# Antibody substitutions against a DUF3791 domain-containing protein

The target was a DUF3791 domain-containing protein from Lachnoanaerobaculum, and the sequence used may be just one of its domains. The binder was an antibody Fv.

Target sequence: MEREIIYDISVLEYVLFCIEGLAKKLGKDGREVYQILTEDSDILNSYIVPSYDVLHTQGKDYIIEDILDVMKKRGLTV

Starting antibody: VH: EVQLVESGAEVKKPGASVKVSCKASGYTSDTYLMHWVRQAPGQRLEWMGWIIPLLGKTKYSQKFQDRVTITRDTSASTAYMELSSLRSEDTAIYYCARGELRLDFQSGRYRAGPLEYWGQGTLVTVSS VL: QSALTQPASVSGSPGQSITISCTGTSSDVGNFGGVSWFQQHPGKAPKLMLYDVSKRASGVSSRFSGSKSGNTASLTISGLQAEDEADYYCSSSLRGYRVVFGGGTKLTVL

Folding the sequences together gives this model.
Amino acid sequence: MEREIIYDISVLEYVLFCIEGLAKKLGKDGREVYQILTEDSDILNSYIVPSYDVLHTQGKDYIIEDILDVMKKRGLTV
Amino acid sequence: EVQLVESGAEVKKPGASVKVSCKASGYTSDTYLMHWVRQAPGQRLEWMGWIIPLLGKTKYSQKFQDRVTITRDTSASTAYMELSSLRSEDTAIYYCARGELRLDFQSGRYRAGPLEYWGQGTLVTVSS
Amino acid sequence: QSALTQPASVSGSPGQSITISCTGTSSDVGNFGGVSWFQQHPGKAPKLMLYDVSKRASGVSSRFSGSKSGNTASLTISGLQAEDEADYYCSSSLRGYRVVFGGGTKLTVL
């Protein structure tokens, strides 16, 4: 794993946006969401960051629901 | 409210390292920057770098990047600043300061809020 | 030069107004990034007074106001009081959430 997968400010802001949106939707705090995305799964590095180029221009609801769908497909209980 | 409490004063010899801690409490958001700023006696404030404790991501000023390391504990409630290869010129008060990261709905970008909350400062004295 | 330029000192009498300047470049003060002002009394941590050029921090008197023109930001303190005697620092936001400070201005109230 690279030391700095999140090395562009735009990608960093997108990651923060996703975490905050998921936290609100799931009724969890940001640390809980970060743990789900990085320790209970690898969704942050395997999906959220790589999908930046395709998804970052979409609306908040679309992006958050898309990530929730990925979480369901990967068997996470949230 | 947000409170930042730093570790106690340190006395070091040239060539040593120092690690200052900053414990945050009372905060309302996980999305913030913790900055480190120093002030030598009678001198101006110098920005050293920041960490986003939620992500562990850091950025350093060019002046300090070869000697400073900013970290946090796994709970993200405590940030640390370590300065290595100390010299007498590093004698200063070291502050942690918190700025919120807020989504600006008008631009759709995150904006770094001001350095609104400050620790009490940690005096580091480097004497030969 | 990464440091913002401030006058070393300014002075005024109680009840008067004073202005402290903060001059940078188009890459800092002159960009759309925020300019902040801090008050520092001896032995104390800096206190945020203004942010985003002209917005007052919580609990800060309306005697403190801020503006910007080109690459120069200004802090104005009206109705000067003895407790306003302190060091004042400006700062500017930079790309990557980096921060640059001015050299500081000592305000004396006579």

The site was mostly helical. It combined the target's hydrophobic and aromatic Y7, I9, L12, V15, L16, F17, I19 and Y34 with the acidic E4, E13 and E20, and extended to G30, R31 and the loop residue D29. Antibody residues are marked VH or VL and numbered sequentially along each chain, and unmarked residues belong to the target.

All structures were modeled, and every statement about binding is a computed prediction rather than a measurement. Each mutant was built on the best design so far and compared with it.

## VH T31D

VH T31D was predicted to impair binding. The threonine in CDR-H1 had packed against the target's E20 and hydrogen-bonded to it. Aspartate lost both interactions and put a negative charge beside that glutamate, while VH Y110 also stopped packing on E20. Replacing a hydrogen-bond donor with a like charge probably explained the setback.

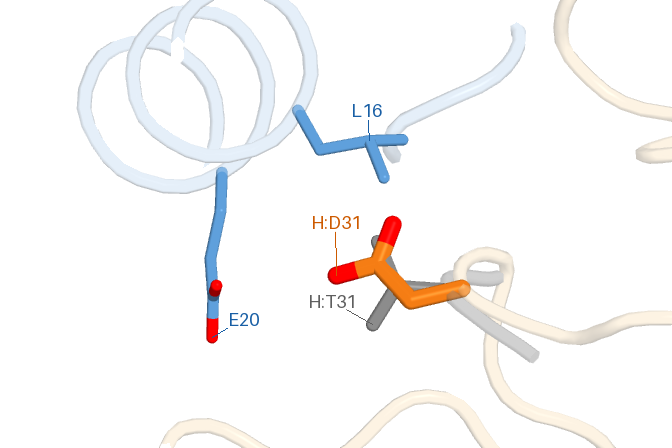
VH T31D near target L16 and E20, with the old side chain in gray, the new one in orange and target residues in blue. Dashes in these pictures mark polar contacts in a single prediction; the text follows the consensus of the predictions, so the two can differ.

## VH T31N and VL Y97K

Together, VH T31N and VL Y97K were predicted to be very harmful. The mutant could not be placed reliably on the target, so its new contacts were unknown. The pair removed the threonine bonded to E20 and a CDR-L3 tyrosine that lay against I9 and E13 and hydrogen-bonded to E13. Lysine might seem a good match for glutamate, but it lacks tyrosine's flat packing surface. Neither substitution could be blamed individually.

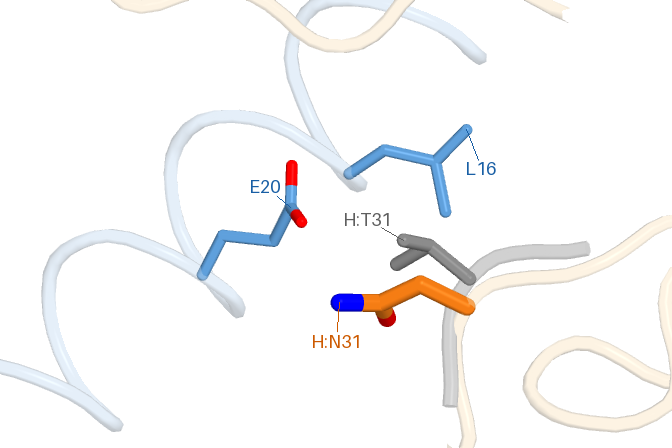
VH T31N near target L16 and E20, with the mutant laid onto the earlier design's pose.

## VH L55W

A large impairment of binding was predicted for VH L55W. This CDR-H2 leucine had nestled against the target's V15, L16 and Y34, and with tryptophan no dependable binding arrangement emerged. Although both residues are hydrophobic, the rigid double ring was probably too bulky for the space leucine filled.

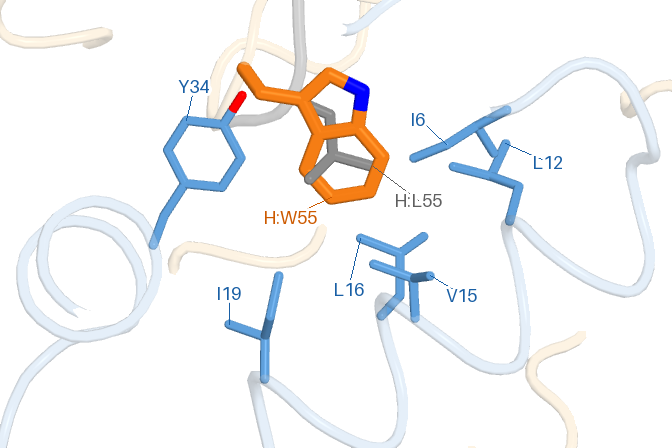
VH L55W among target L12, V15, L16, I19 and Y34.

## VL Y97A

VL Y97A was predicted to impair binding severely, and the position of the antibody became uncertain. Alanine has neither the ring that covered the target's I9 and E13 nor a hydroxyl to offer E13. As the only substitution in this mutant, it marked the tyrosine as important, though it did not separate the value of the packing from that of the hydrogen bond.

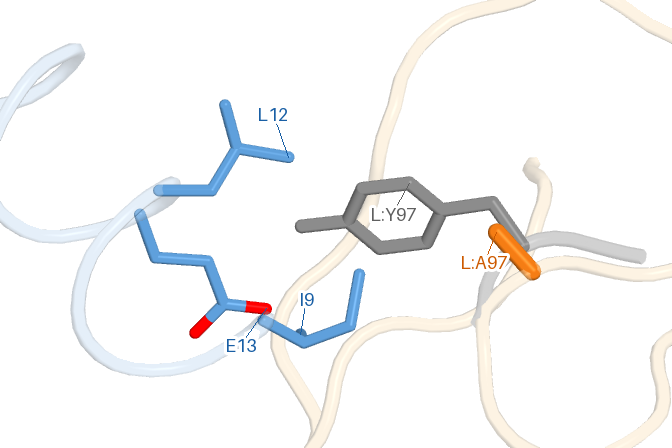
VL Y97A beside target I9, L12 and E13, with the mutant superimposed on the earlier design's pose.

## VH L101V

The prediction for VH L101V was that it would be harmful. The CDR-H3 leucine had only grazed the target's L16, whereas valine packed against it. However, VH Y110 lost its packing on L16 and its hydrogen bond to E20, and VH K57 came away from L12. Valine branches closer to the backbone and may have shifted the loop, gaining a local contact at the expense of more useful ones.

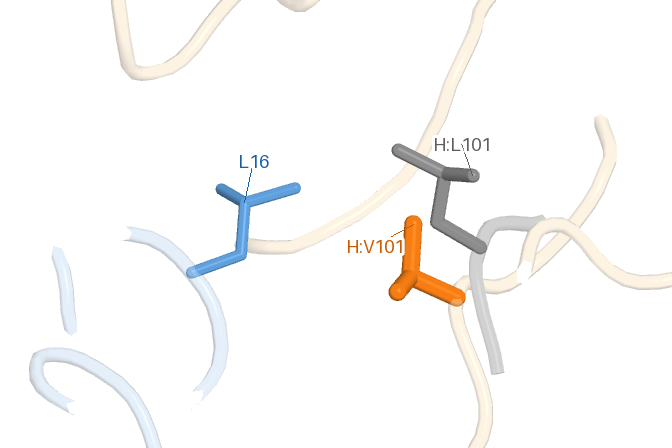
VH L101V next to target L16.

## VH D30N and VL G96I

Combining VH D30N with VL G96I was predicted to impair binding greatly. VH D30 had sat close to the like-charged D29, but it also packed on G30 and hydrogen-bonded to the backbone of G30 and R31. VL G96 had just brushed I9. Asparagine would remove the repulsion but might accept those backbone bonds less well, and isoleucine might crowd or stiffen CDR-L3. With no trustworthy model of the complex, the cause remained open.

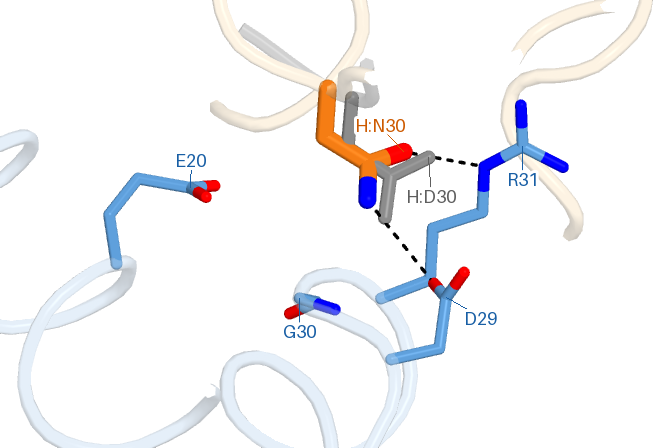
VH D30N near target E20, D29, G30 and R31.

## VH L55F/R109E

VH L55F/R109E was predicted to be highly harmful and gave no convincing bound structure. Phenylalanine introduced a ring where leucine had fitted against V15, L16 and Y34. Glutamate reversed the charge of the CDR-H3 arginine that had formed a salt bridge with the target's E13. Crowding and repulsion were both plausible, and their shares could not be separated.

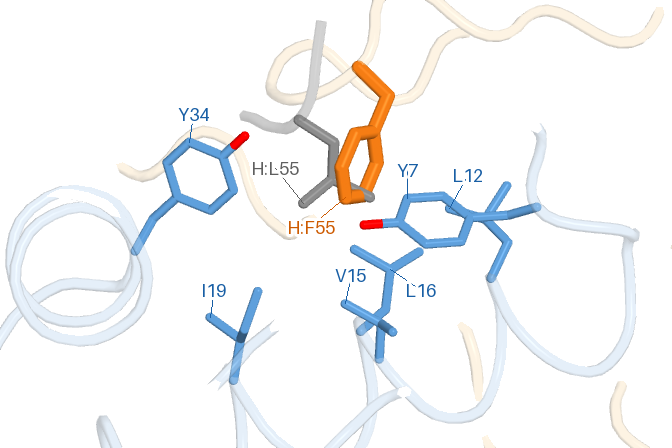
VH L55F among target Y7, L12, V15, L16, I19 and Y34.

## VH T31A/L103I

Binding was predicted to be strongly impaired by VH T31A/L103I. Alanine removed the hydroxyl available to the target's E20, and isoleucine reshaped the CDR-H3 side chain that rested on F17. The mutant's placement was too uncertain to read contacts from. The result fitted a preference for threonine at VH 31, but the isoleucine could also have contributed.

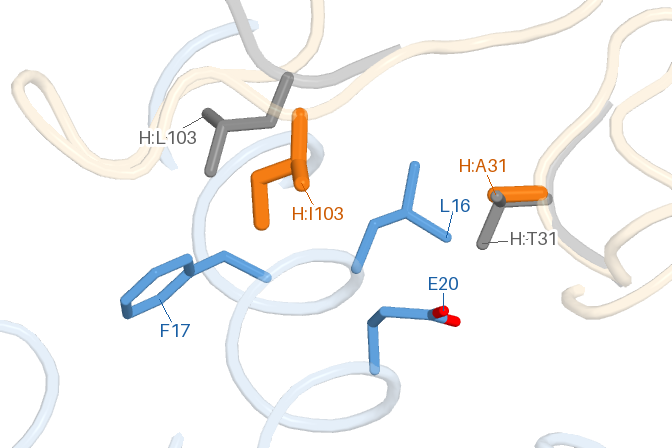
VH T31A/L103I with target L16, F17 and E20.

## VH L55Y

VH L55Y, too, was predicted to be very harmful, leaving the binding mode unresolved. Every aromatic replacement at this position had now fared badly, tryptophan and tyrosine without any accompanying substitution. The patch formed by the target's V15, L16 and Y34 seemed to need leucine's compact, branched shape as well as its hydrophobicity.

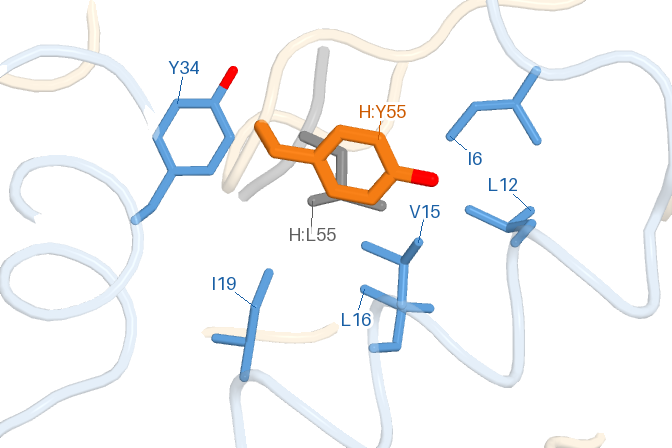
VH L55Y among target L12, V15, L16, I19 and Y34.

## VH K57R

VH K57R was predicted to improve binding, and the mutant became the best design so far. The CDR-H2 lysine had packed on the target's E4 and L12, formed a salt bridge with E4 and hydrogen-bonded to the backbone of I6. Arginine kept the positive charge, but retained only the packing on L12. These contacts did not explain the gain, although they suggested that the salt bridge to E4 was dispensable.

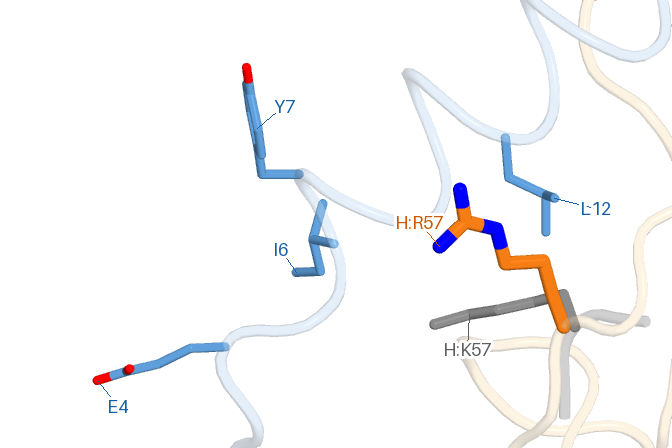
VH K57R near target E4, I6, Y7 and L12.

## VH L103W and VL G96D

The pairing of VH L103W and VL G96D was predicted to be helpful. Both were carried forward, alongside VH K57R, as the best design so far. Tryptophan packed on the target's F17 as leucine had, and its broad ring may have covered that aromatic side chain better. Aspartate at VL 96, like glycine, made only glancing contact with I9. The tryptophan offered the easier explanation, but neither substitution was tested alone, so the credit belonged to the pair.

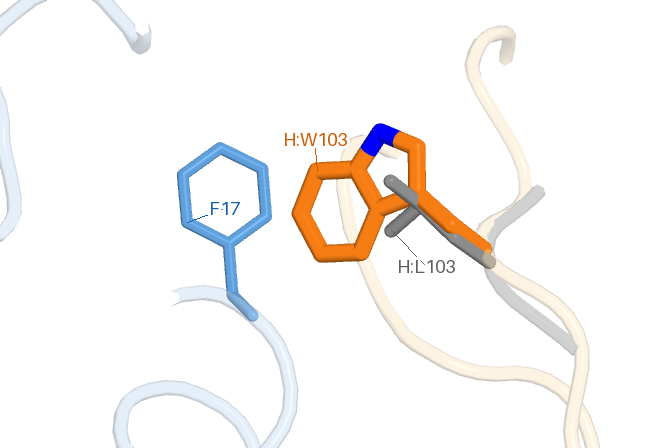
VH L103W beside target F17.

## VH I52L

VH I52L was predicted to be harmless, with no clear gain, and isoleucine was kept. In the best design so far, this CDR-H2 residue packed against the target's L12 and L16, and leucine did the same. This part of the hydrophobic surface apparently accepted either branching pattern in a side chain of that size.

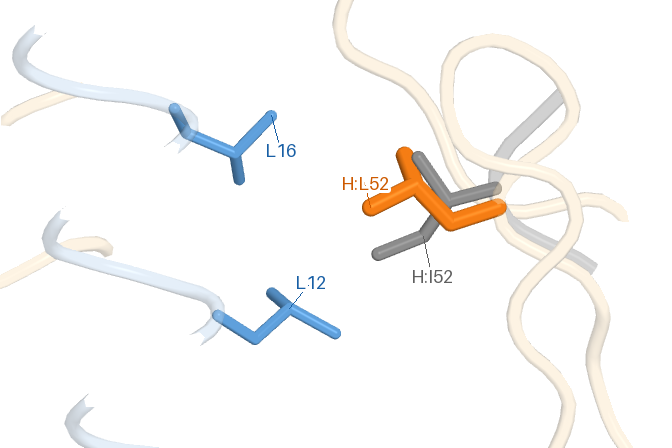
VH I52L against target L12 and L16.

## VL F32L

Predicted binding was essentially unchanged by VL F32L, which was not carried forward. Neither phenylalanine nor leucine at this CDR-L1 position made lasting contact with the target, so the smaller side chain probably had little to gain or lose at the interface.

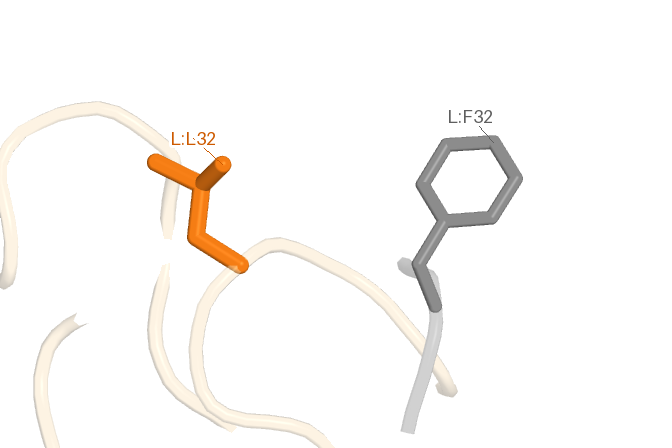
VL F32L, with the previous binder laid onto the new pose and no target residue near enough to draw.

## VL D96G/Y97L

VL D96G/Y97L was predicted to impair binding sharply, and no well-defined complex was obtained. It restored the original glycine where aspartate had skimmed I9, and replaced the tyrosine that engaged I9 and E13. Leucine could offer hydrophobic packing, but no side-chain hydrogen bond to E13. Because earlier designs had tolerated the glycine and VL Y97A alone had been damaging, losing the tyrosine was the likelier cause.

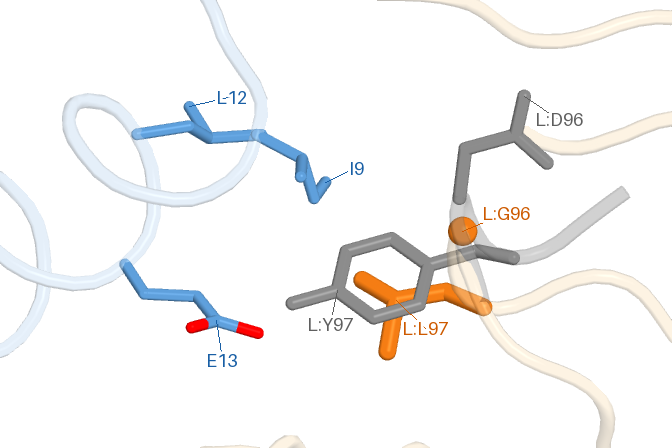
VL D96G/Y97L near target I9, L12 and E13.

## VH L54E

VH L54E was predicted to be very harmful. In the best design so far, this CDR-H2 leucine packed on the target's I19 and G30. Glutamate still reached G30, but lost I19 and brought its negative charge close to E20. CDR-H1 loosened too: VH D30 lost its packing on G30 and its bond to the R31 backbone, and VH T31 no longer packed on E20. As with VH T31D, an acid near E20 appeared to disturb the neighboring contacts.

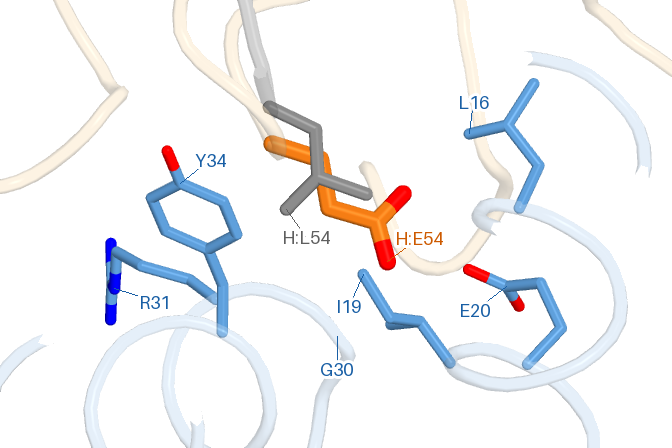
VH L54E among target L16, I19, E20, G30, R31 and Y34.

## VH I52F/R109K

For VH I52F/R109K, the prediction was a large impairment of binding. Phenylalanine still packed on the target's L12 and L16, but lysine, despite its positive charge, lost arginine's salt bridge to E13 and found no stable partner.

The surrounding interface also rearranged. New packing appeared between VH T31 and L16, VH W50 and I9, and VH L54 and Y34. Meanwhile, VH T31 lost its hydrogen bond to E20, VH L54 left G30 and VH L55 left L16. The larger ring may have displaced its neighbors, and lysine may have been too short to hold E13, but the two effects were not isolated.

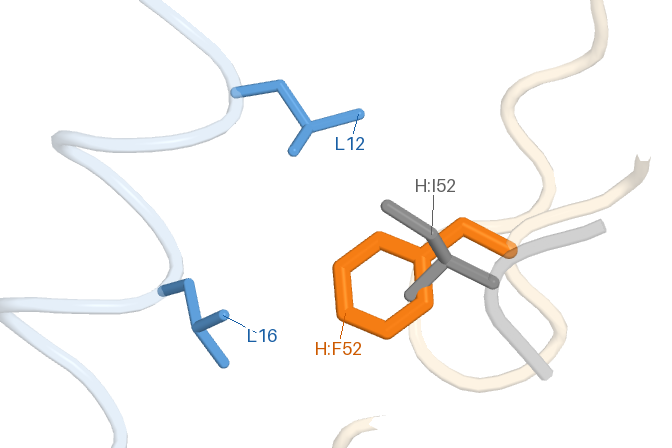
VH I52F against target L12 and L16.

## The resulting design

The best design overall carried VH K57R/L103W and VL G96D. It was predicted to bind far better than the starting antibody, with moderate confidence in the modeled interface.

Final antibody: VH: EVQLVESGAEVKKPGASVKVSCKASGYTSDTYLMHWVRQAPGQRLEWMGWIIPLLGRTKYSQKFQDRVTITRDTSASTAYMELSSLRSEDTAIYYCARGELRWDFQSGRYRAGPLEYWGQGTLVTVSS VL: QSALTQPASVSGSPGQSITISCTGTSSDVGNFGGVSWFQQHPGKAPKLMLYDVSKRASGVSSRFSGSKSGNTASLTISGLQAEDEADYYCSSSLRDYRVVFGGGTKLTVL

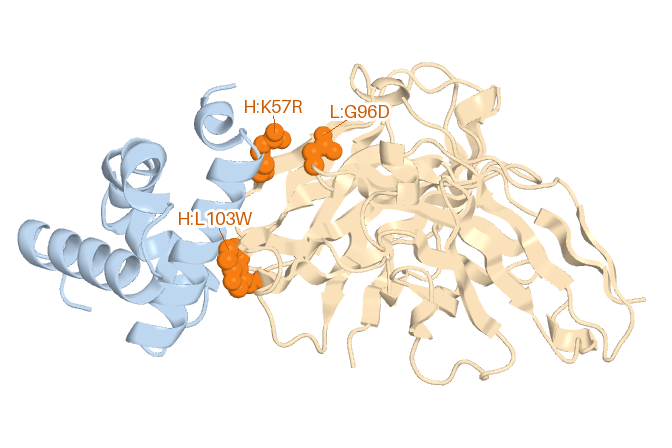
The whole final complex, with the target in pale blue, the antibody in pale orange and the side chains that differ from the start as orange spheres.

## What the target wants from a binder

The predictions favored branched aliphatic side chains over the target's hydrophobic helical surface: VH L55 against L12, V15, L16 and Y34, VH L54 against I19 and G30, and isoleucine or leucine at VH 52 against L12 and L16. Nearby, arginine was preferred to lysine at VH 57, and leucine to valine at VH 101.

Aromatic residues suited F17 and the surfaces beside the glutamates. VH W103, adopted together with VL D96, lay on F17. VL Y97 packed on I9 and E13 and hydrogen-bonded to E13. VH Y110 spanned E13, L16, F17 and E20, bonding to E20 and to the backbone of L16 and F17, although it was never itself substituted.

The favored polar partners were VH T31 for E20, VH R109 for E13 and VH D30 for the backbone of G30 and R31, the latter two having been changed only in double mutants. The predictions argued against acids near E20 at VH 31 or VH 54, aromatic rings at VH 55, and any of the tested replacements for VL Y97.